The target is a winged helix-turn-helix domain-containing protein from Aliarcobacter.

Target sequence: MKSKRSKSQKAQIKEWLEDGLEIDFWKAVEYFKCRSLPQRVEELRKEGLKIKTKYEDGTRCATYYLEKEANAK

Starting nanobody, numbered sequentially along the chain: QVQLQESGGGLVQPGGSLRLSCAASGLTISDYTVSWYRQAPGKERELVATTGYSGRSIQYADSVKGRFTISRDNAKNTVSLQMNSLKPEDTAVYYCNLYRVSDDYDEDYWGQGTQVTVSS

Predicted complex (target, then binder):
Amino acid sequence: MKSKRSKSQKAQIKEWLEDGLEIDFWKAVEYFKCRSLPQRVEELRKEGLKIKTKYEDGTRCATYYLEKEANAK
Amino acid sequence: QVQLQESGGGLVQPGGSLRLSCAASGLTISDYTVSWYRQAPGKERELVATTGYSGRSIQYADSVKGRFTISRDNAKNTVSLQMNSLKPEDTAVYYCNLYRVSDDYDEDYWGQGTQVTVSS
Repeated sequence: MKSKRSKSQKAQIKEWLEDGLEIDFWKAVEYFKCRSLPQRVEELRKEGLKIKTKYEDGTRCATYYLEKEANAK
Repeated sequence: QVQLQESGGGLVQPGGSLRLSCAASGLTISDYTVSWYRQAPGKERELVATTGYSGRSIQYADSVKGRFTISRDNAKNTVSLQMNSLKPEDTAVYYCNLYRVSDDYDEDYWGQGTQVTVSS
């Protein structure tokens, strides 16, 4: 029987953020079938990712993002 | 100096296809997220598609999913938007946007826009 390997929701969200994209609850559900985005973000923060939180005008839904290091010389 | 040059717009019949291109000079596009936005007369500018630094992470507006494909060509320092199954409601000026956030500042660059007209 062949084993299947797939990326975890955490790994997929990590790649998304490291690729410069933002994520909120609705995107996490839509793209990764993840209904526990705050928990995944907390796990990633504990691993050392400097994930920021913002709230867009007119929304109560948190949006998470990483800043790109500006010092790539 | 940074320049973004969009191209590929035009007049097309419903159901047709167009391919937009955004050529960047003065920077390396792999350092930025690249988005296409569009704005129709009398409407707010809306996000169409975004591709991340590597090109592996991509998001689309619901209205274009399955019809539009964003892609990068790092060798040519360009980003493209393939638009298939075009509808009259896709009529707009399309803008290329390069963006990144760092600890101390944001970089946000826009092209001049290219007109897409889908006439019924």

All structures and outcomes here are computed rather than measured, with each mutation judged from a prediction of the interface.

Y53L+S54I gives a far poorer predicted binder than the starting sequence, which serves as the template. In the template's CDR2, Tyr53 lies against the target's Asp19, Gly20 and Lys68, and both it and Ser54 hydrogen-bond to Asp19. The mutant has no reliable pose. Losing the ring and the serine hydroxyl could each matter, but their effects cannot be separated.

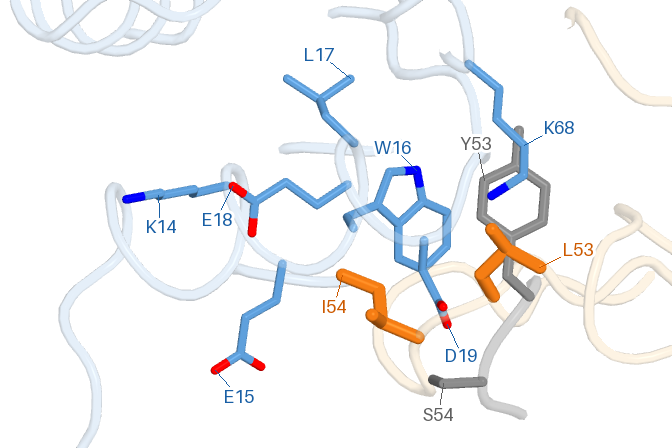
Y53L+S54I overlaid on the template's pose near target Asp19 and Lys68, with old side chains gray, new ones orange and target residues blue. Each close-up shows one of several predicted models, with close polar atoms joined by dashes; the text counts only contacts that most of the models share.

With Y53R+D103Y+Y105I, predicted affinity falls sharply and no dependable pose emerges. In CDR3, Asp103 sits near the like-charged target Glu67, while Tyr105 has no consistent contact. Any relief of that repulsion is evidently not enough, perhaps because arginine at 53 gives up the ring and brings positive charge near the target's Lys68.

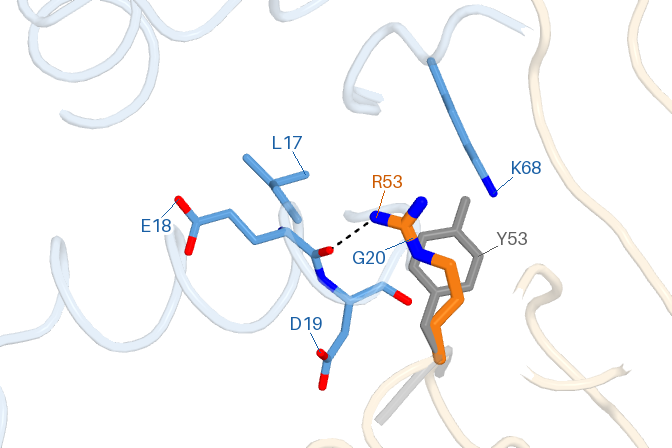
Y53R beside target Asp19, Gly20 and Lys68.

Y53R+I58T is also a large predicted loss, with no settled pose. The template's Ile58 only grazes the target's Trp16, Leu21 and Tyr31. The mutation shared with the previous design, Y53R, is the natural suspect, though it is not tested alone.

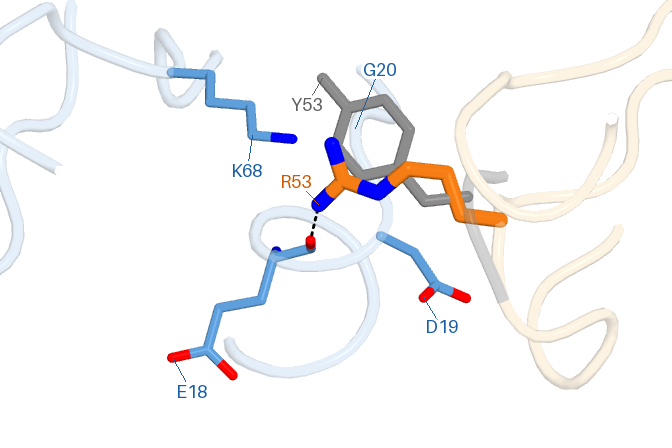
Y53R with target Glu18, Asp19, Gly20 and Lys68.

S57K+S102H+Y105S makes a much poorer predicted binder that cannot be placed with confidence. Ser57 in CDR2 nestles among the target's Trp16, Asp19 and Leu21 and hydrogen-bonds to Asp19, whereas the CDR3 residues Ser102 and Tyr105 contribute little contact. Lysine may be too long for that niche.

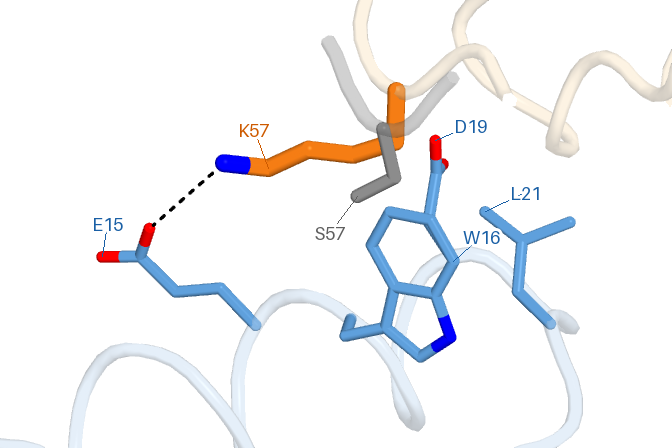
S57K among target Glu15, Trp16, Asp19 and Leu21.

S57M alone brings a steep fall in predicted affinity, and the pose again becomes uncertain. Methionine is uncharged and could in principle suit the target's Trp16 and Leu21. That it fares as lysine does suggests a shortage of room where CDR2 presses against the target helix.

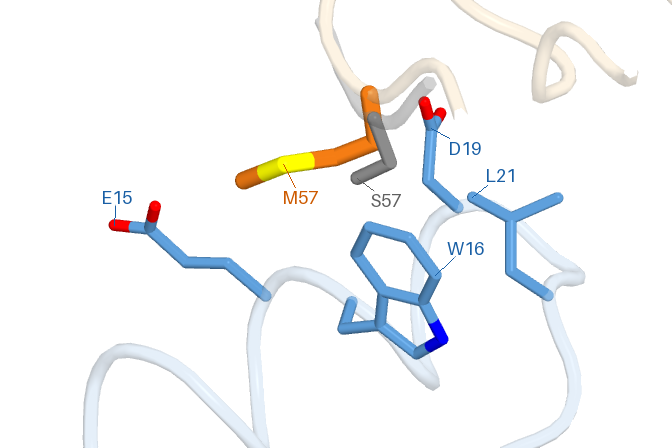
S57M next to target Trp16, Asp19 and Leu21.

Y53F+S54P+S102K produces a large predicted loss and no trustworthy pose. Phenylalanine keeps the ring at 53, but proline at 54 has neither a backbone NH nor a hydroxyl to offer the target's Asp19. That is a plausible cause, although the missing tyrosine hydroxyl or the new lysine near target Lys68 could contribute.

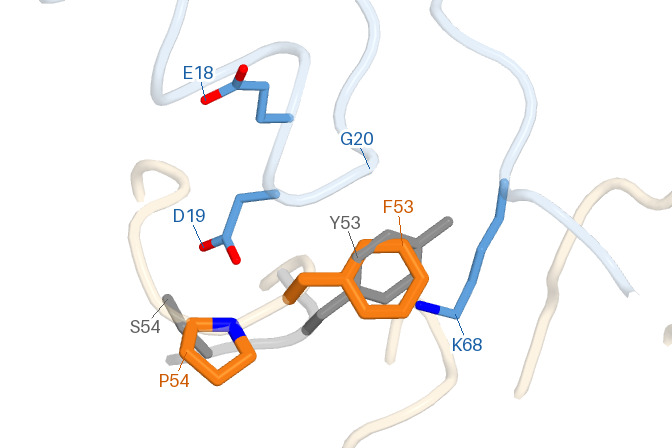
Y53F+S54P superimposed on the template's pose by target Asp19, Gly20 and Lys68.

For T33L+S54N+R100Q, predicted affinity drops a long way, leaving no clear pose. In the template, Thr33 of CDR1 rests on the target's Gly20 and Arg100 of CDR3 on its Lys68. Leucine might crowd the first contact, and asparagine might not reproduce the bonding of Ser54 to target Asp19, but neither is isolated.

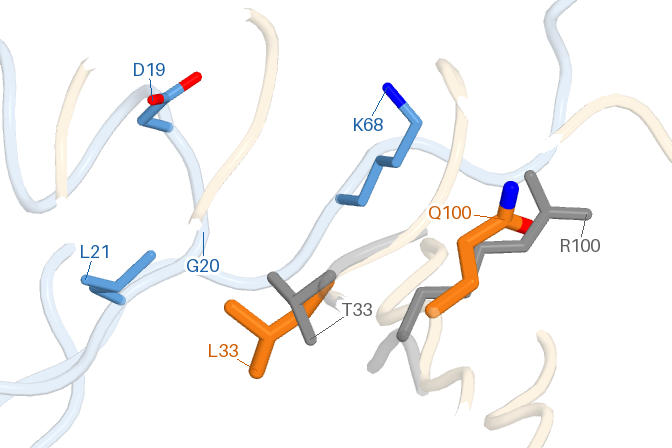
T33L+R100Q placed on the template's pose near target Gly20, Leu21 and Lys68.

Y99K is a predicted gain and becomes the template. Tyr99 in CDR3 had no stable contact, while lysine just reaches the target's Glu22, suggesting a favorable charge attraction. Other contacts shift too: the binder's Thr33 takes over from Ser57 against target Leu21, and the framework's Tyr60 and Lys65 lose their bonds to target Tyr31 and Glu30. The benefit may therefore come partly from a reseating of the nanobody.

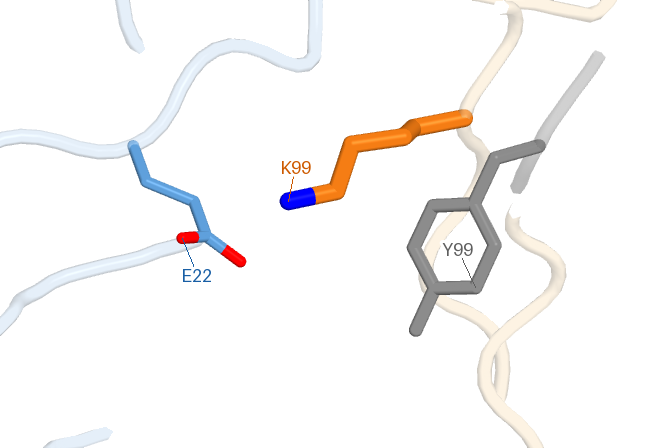
Y99K and target Glu22.

S54D lowers predicted affinity relative to this new template, and its pose is unreliable. Ser54 hydrogen-bonds to the target's Asp19 through both backbone and side chain. Aspartate replaces the hydroxyl donor with a negative charge, which probably repels that partner.

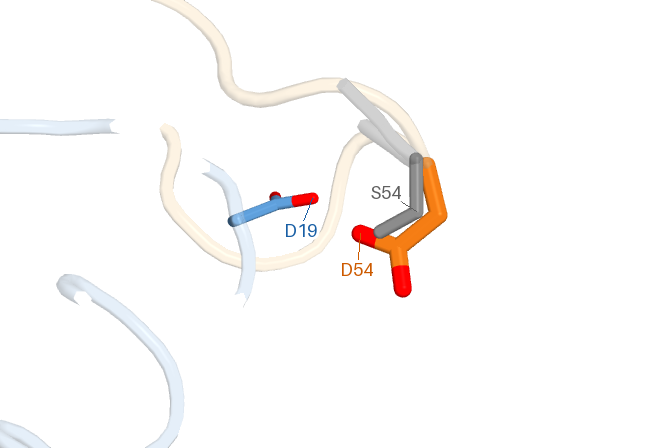
S54D overlaid on the template's pose at target Asp19.

G52H yields a far poorer predicted binder with no well-defined pose. Gly52 in CDR2 makes only light contact with the target's Asp19 and Leu21, but light contact need not mean spare space. A histidine ring may block the loop's close approach or disturb a backbone shape that glycine permits.

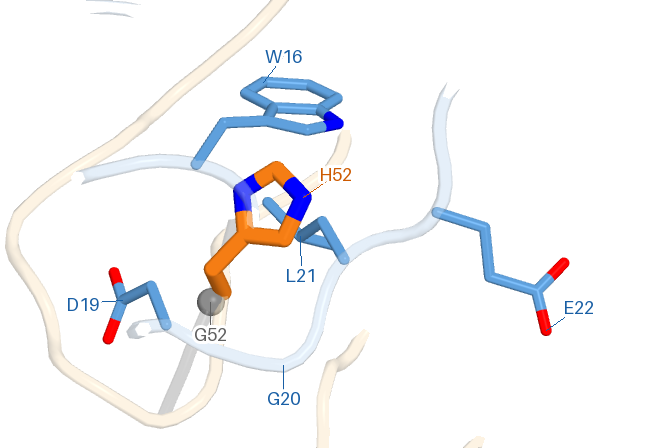
G52H set on the template's pose among target Trp16, Asp19, Gly20 and Leu21.

Predicted affinity rises with T50P+I58T+R100Q, and all three mutations enter the template. Thr50 in CDR2 lay against the target's Trp16, and proline contacts both Trp16 and Tyr31, as suits a nonpolar ring beside aromatic side chains. Thr58 still only brushes Trp16. Gln100 keeps the contact with target Lys68 without arginine's like charge. Elsewhere, the framework's Asp62 gains packing and a backbone hydrogen bond with target Glu30, while the binder's Lys99 comes near the like-charged target Lys54. No single mutation can be credited, but I58T and R100Q, both seen in earlier predicted losses, are tolerated in this setting.

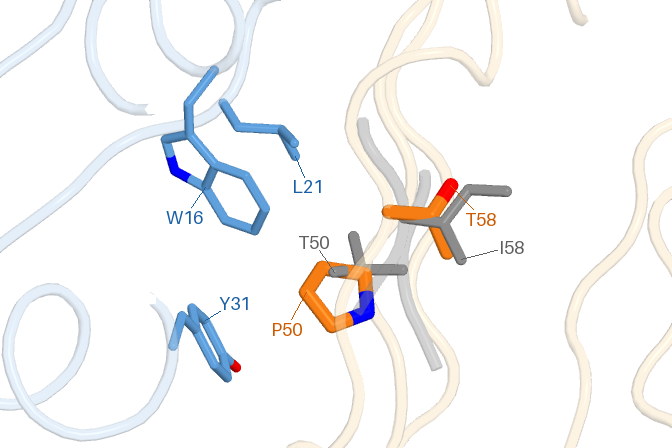
T50P+I58T near target Trp16, Leu21 and Tyr31.

S57A+S102N is a better predicted binder and is carried forward as the template. Ser57 had been hydrogen-bonding to the backbone of the target's Glu15 and Trp16. Alanine gives that up, yet keeps its backbone bond to Asp19 and fits against Glu15, Trp16 and Asp19. The binder's Arg56 now also meets Glu15. Asn102, like the serine before it, barely reaches target Glu67 and Lys68. The contact changes point toward position 57, where small size seems to matter more than a hydroxyl, though the pair is only tested together.

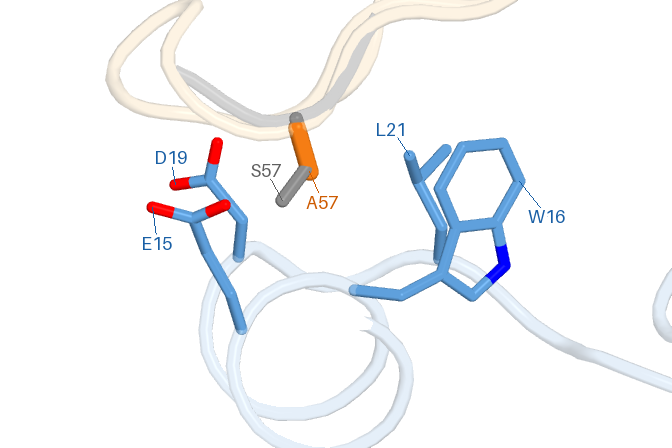
S57A with target Glu15, Trp16, Asp19 and Leu21.

Q59I+D103N results in a predicted loss. Isoleucine at 59 in CDR2 still lies on the target's Trp16 and Tyr31, but cannot make glutamine's hydrogen bond to the Tyr31 backbone, and the binder's Pro50 loses its contact with Tyr31. Asn103 removes the like charge near target Glu67, the binder's Asp62 moves away from Glu30's charge, and its Asp31 and Asp106 form salt bridges with target Lys68 and Lys54. The weakened hold on Tyr31 may outweigh these improved charge pairings.

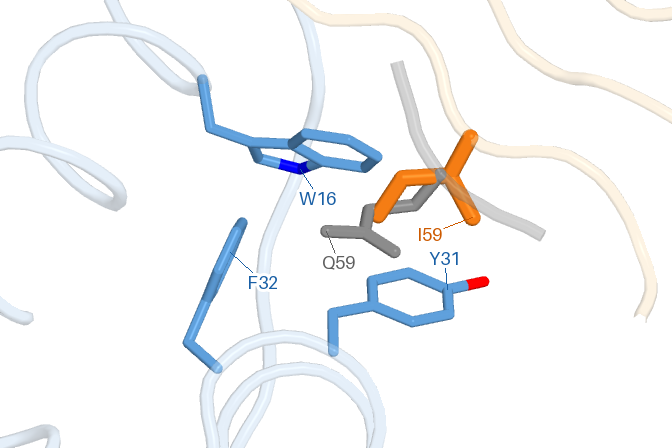
Q59I beside target Trp16, Tyr31 and Phe32.

Predicted affinity falls with S54R. Arginine retains the backbone hydrogen bond to the target's Asp19 and trades serine's side-chain hydrogen bond for a salt bridge, so the contacts alone do not explain the decline. Since aspartate also loses here, a compact hydroxyl may simply fit better than either charge.

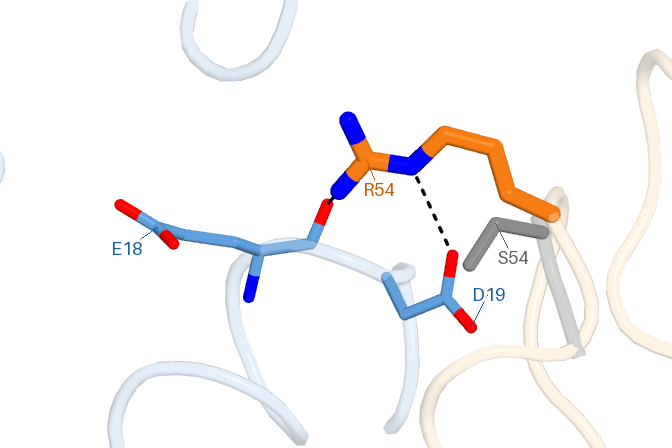
S54R next to target Glu18 and Asp19.

K99P+N102S is a much poorer predicted binder and lacks a credible pose. In the current template, Lys99 forms a salt bridge with the target's Glu22. Proline removes it and may also distort the base of CDR3. Position 102 merely returns to a serine that earlier templates carried, making K99P the likelier cause.

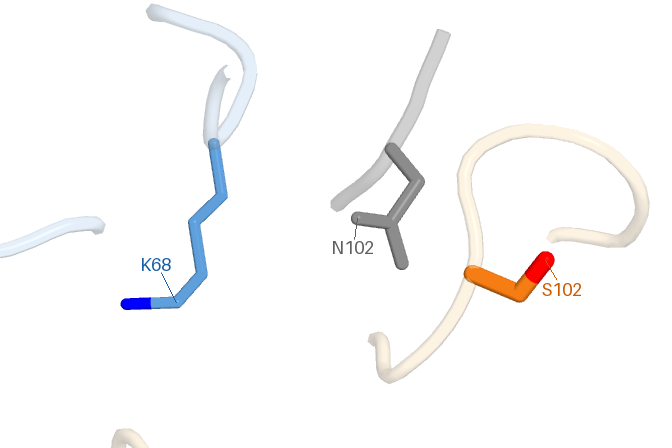
N102S superimposed on the template's pose near target Lys68.

T51V leads to a predicted loss. Threonine and valine are similar in shape, and both only skim the target's Leu21, but the binder's Arg56 loses its contact with target Glu15. The Thr51 hydroxyl may help hold CDR2 in shape, an indirect role that the contacts do not establish.

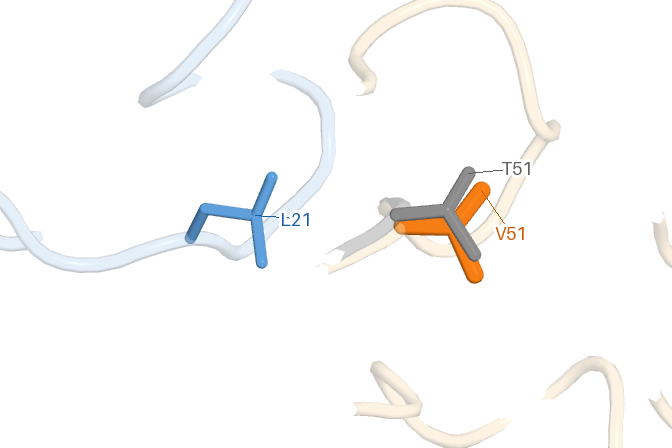
T51V and target Leu21.

D31E+Y53A+S54G also reduces predicted affinity. Glu31 in CDR1 makes a salt bridge with the target's Lys68, which aspartate scarcely reached. Ala53 and Gly54 preserve backbone bonding to target Asp19, but Tyr53's packing on Asp19, Gly20 and Lys68 is gone, as is the Ser54 side-chain bond. The backbone seems able to locate the loop, while the new salt bridge apparently cannot repay the missing side chains.

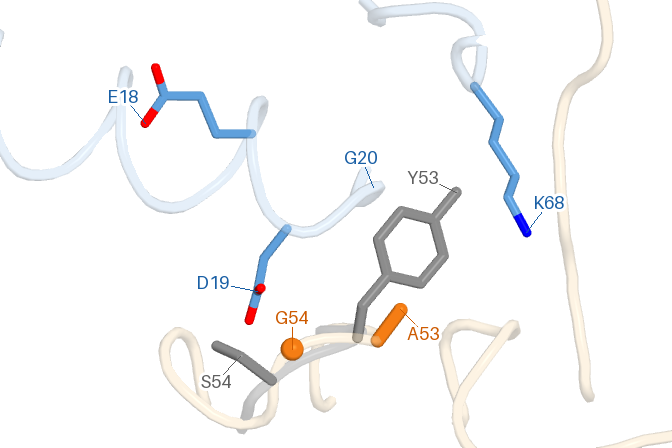
D31E+Y53A+S54G in the region of target Asp19, Gly20 and Lys68, showing the mutations at 53 and 54.

The best design overall carries T50P+S57A+I58T+Y99K+R100Q+S102N. It is a far better predicted binder than the starting nanobody, with a moderately confident modelled interface.

Final sequence: QVQLQESGGGLVQPGGSLRLSCAASGLTISDYTVSWYRQAPGKERELVAPTGYSGRATQYADSVKGRFTISRDNAKNTVSLQMNSLKPEDTAVYYCNLKQVNDDYDEDYWGQGTQVTVSS

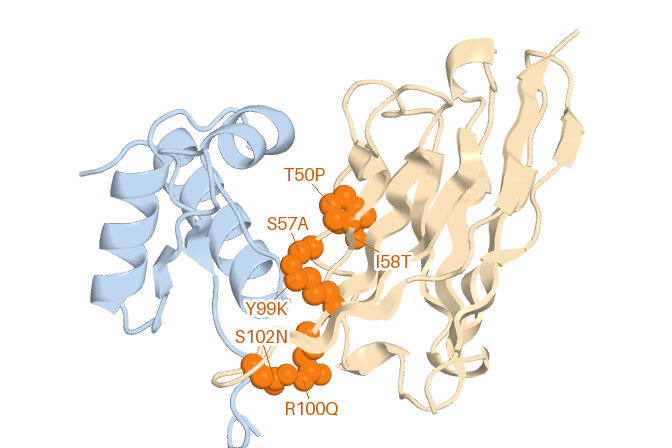
The final complex, with the target pale blue, the binder pale orange and side chains that differ from the start shown as orange spheres.

The predictions favor a binder whose CDR2 backbone, from 53 to 57, wraps closely around the target's Asp19. That fit goes with glycine at 52, serine at 54, a small residue such as alanine at 57, and a supporting threonine at 51. Tyrosine at 53 covers target Gly20 and Lys68, and every design replacing it loses predicted affinity, though always alongside other mutations. Target Trp16 and Tyr31 appear well served by the binder's nonpolar Pro50 and by Gln59, which both packs and hydrogen-bonds. Thr33 rests on target Gly20 and Leu21. In CDR3, the favored arrangement has lysine at 99 facing target Glu22, a neutral Gln100 against Lys68, and Val101 pairing its backbone with that of Lys68.

The predictions disfavor bulk at 52 or 57, either charge at 54, and probably proline at 54 or 99. They also caution against trading close packing and well-placed hydrogen bonds for salt bridges, since several designs gain a charge pair and still lose predicted affinity.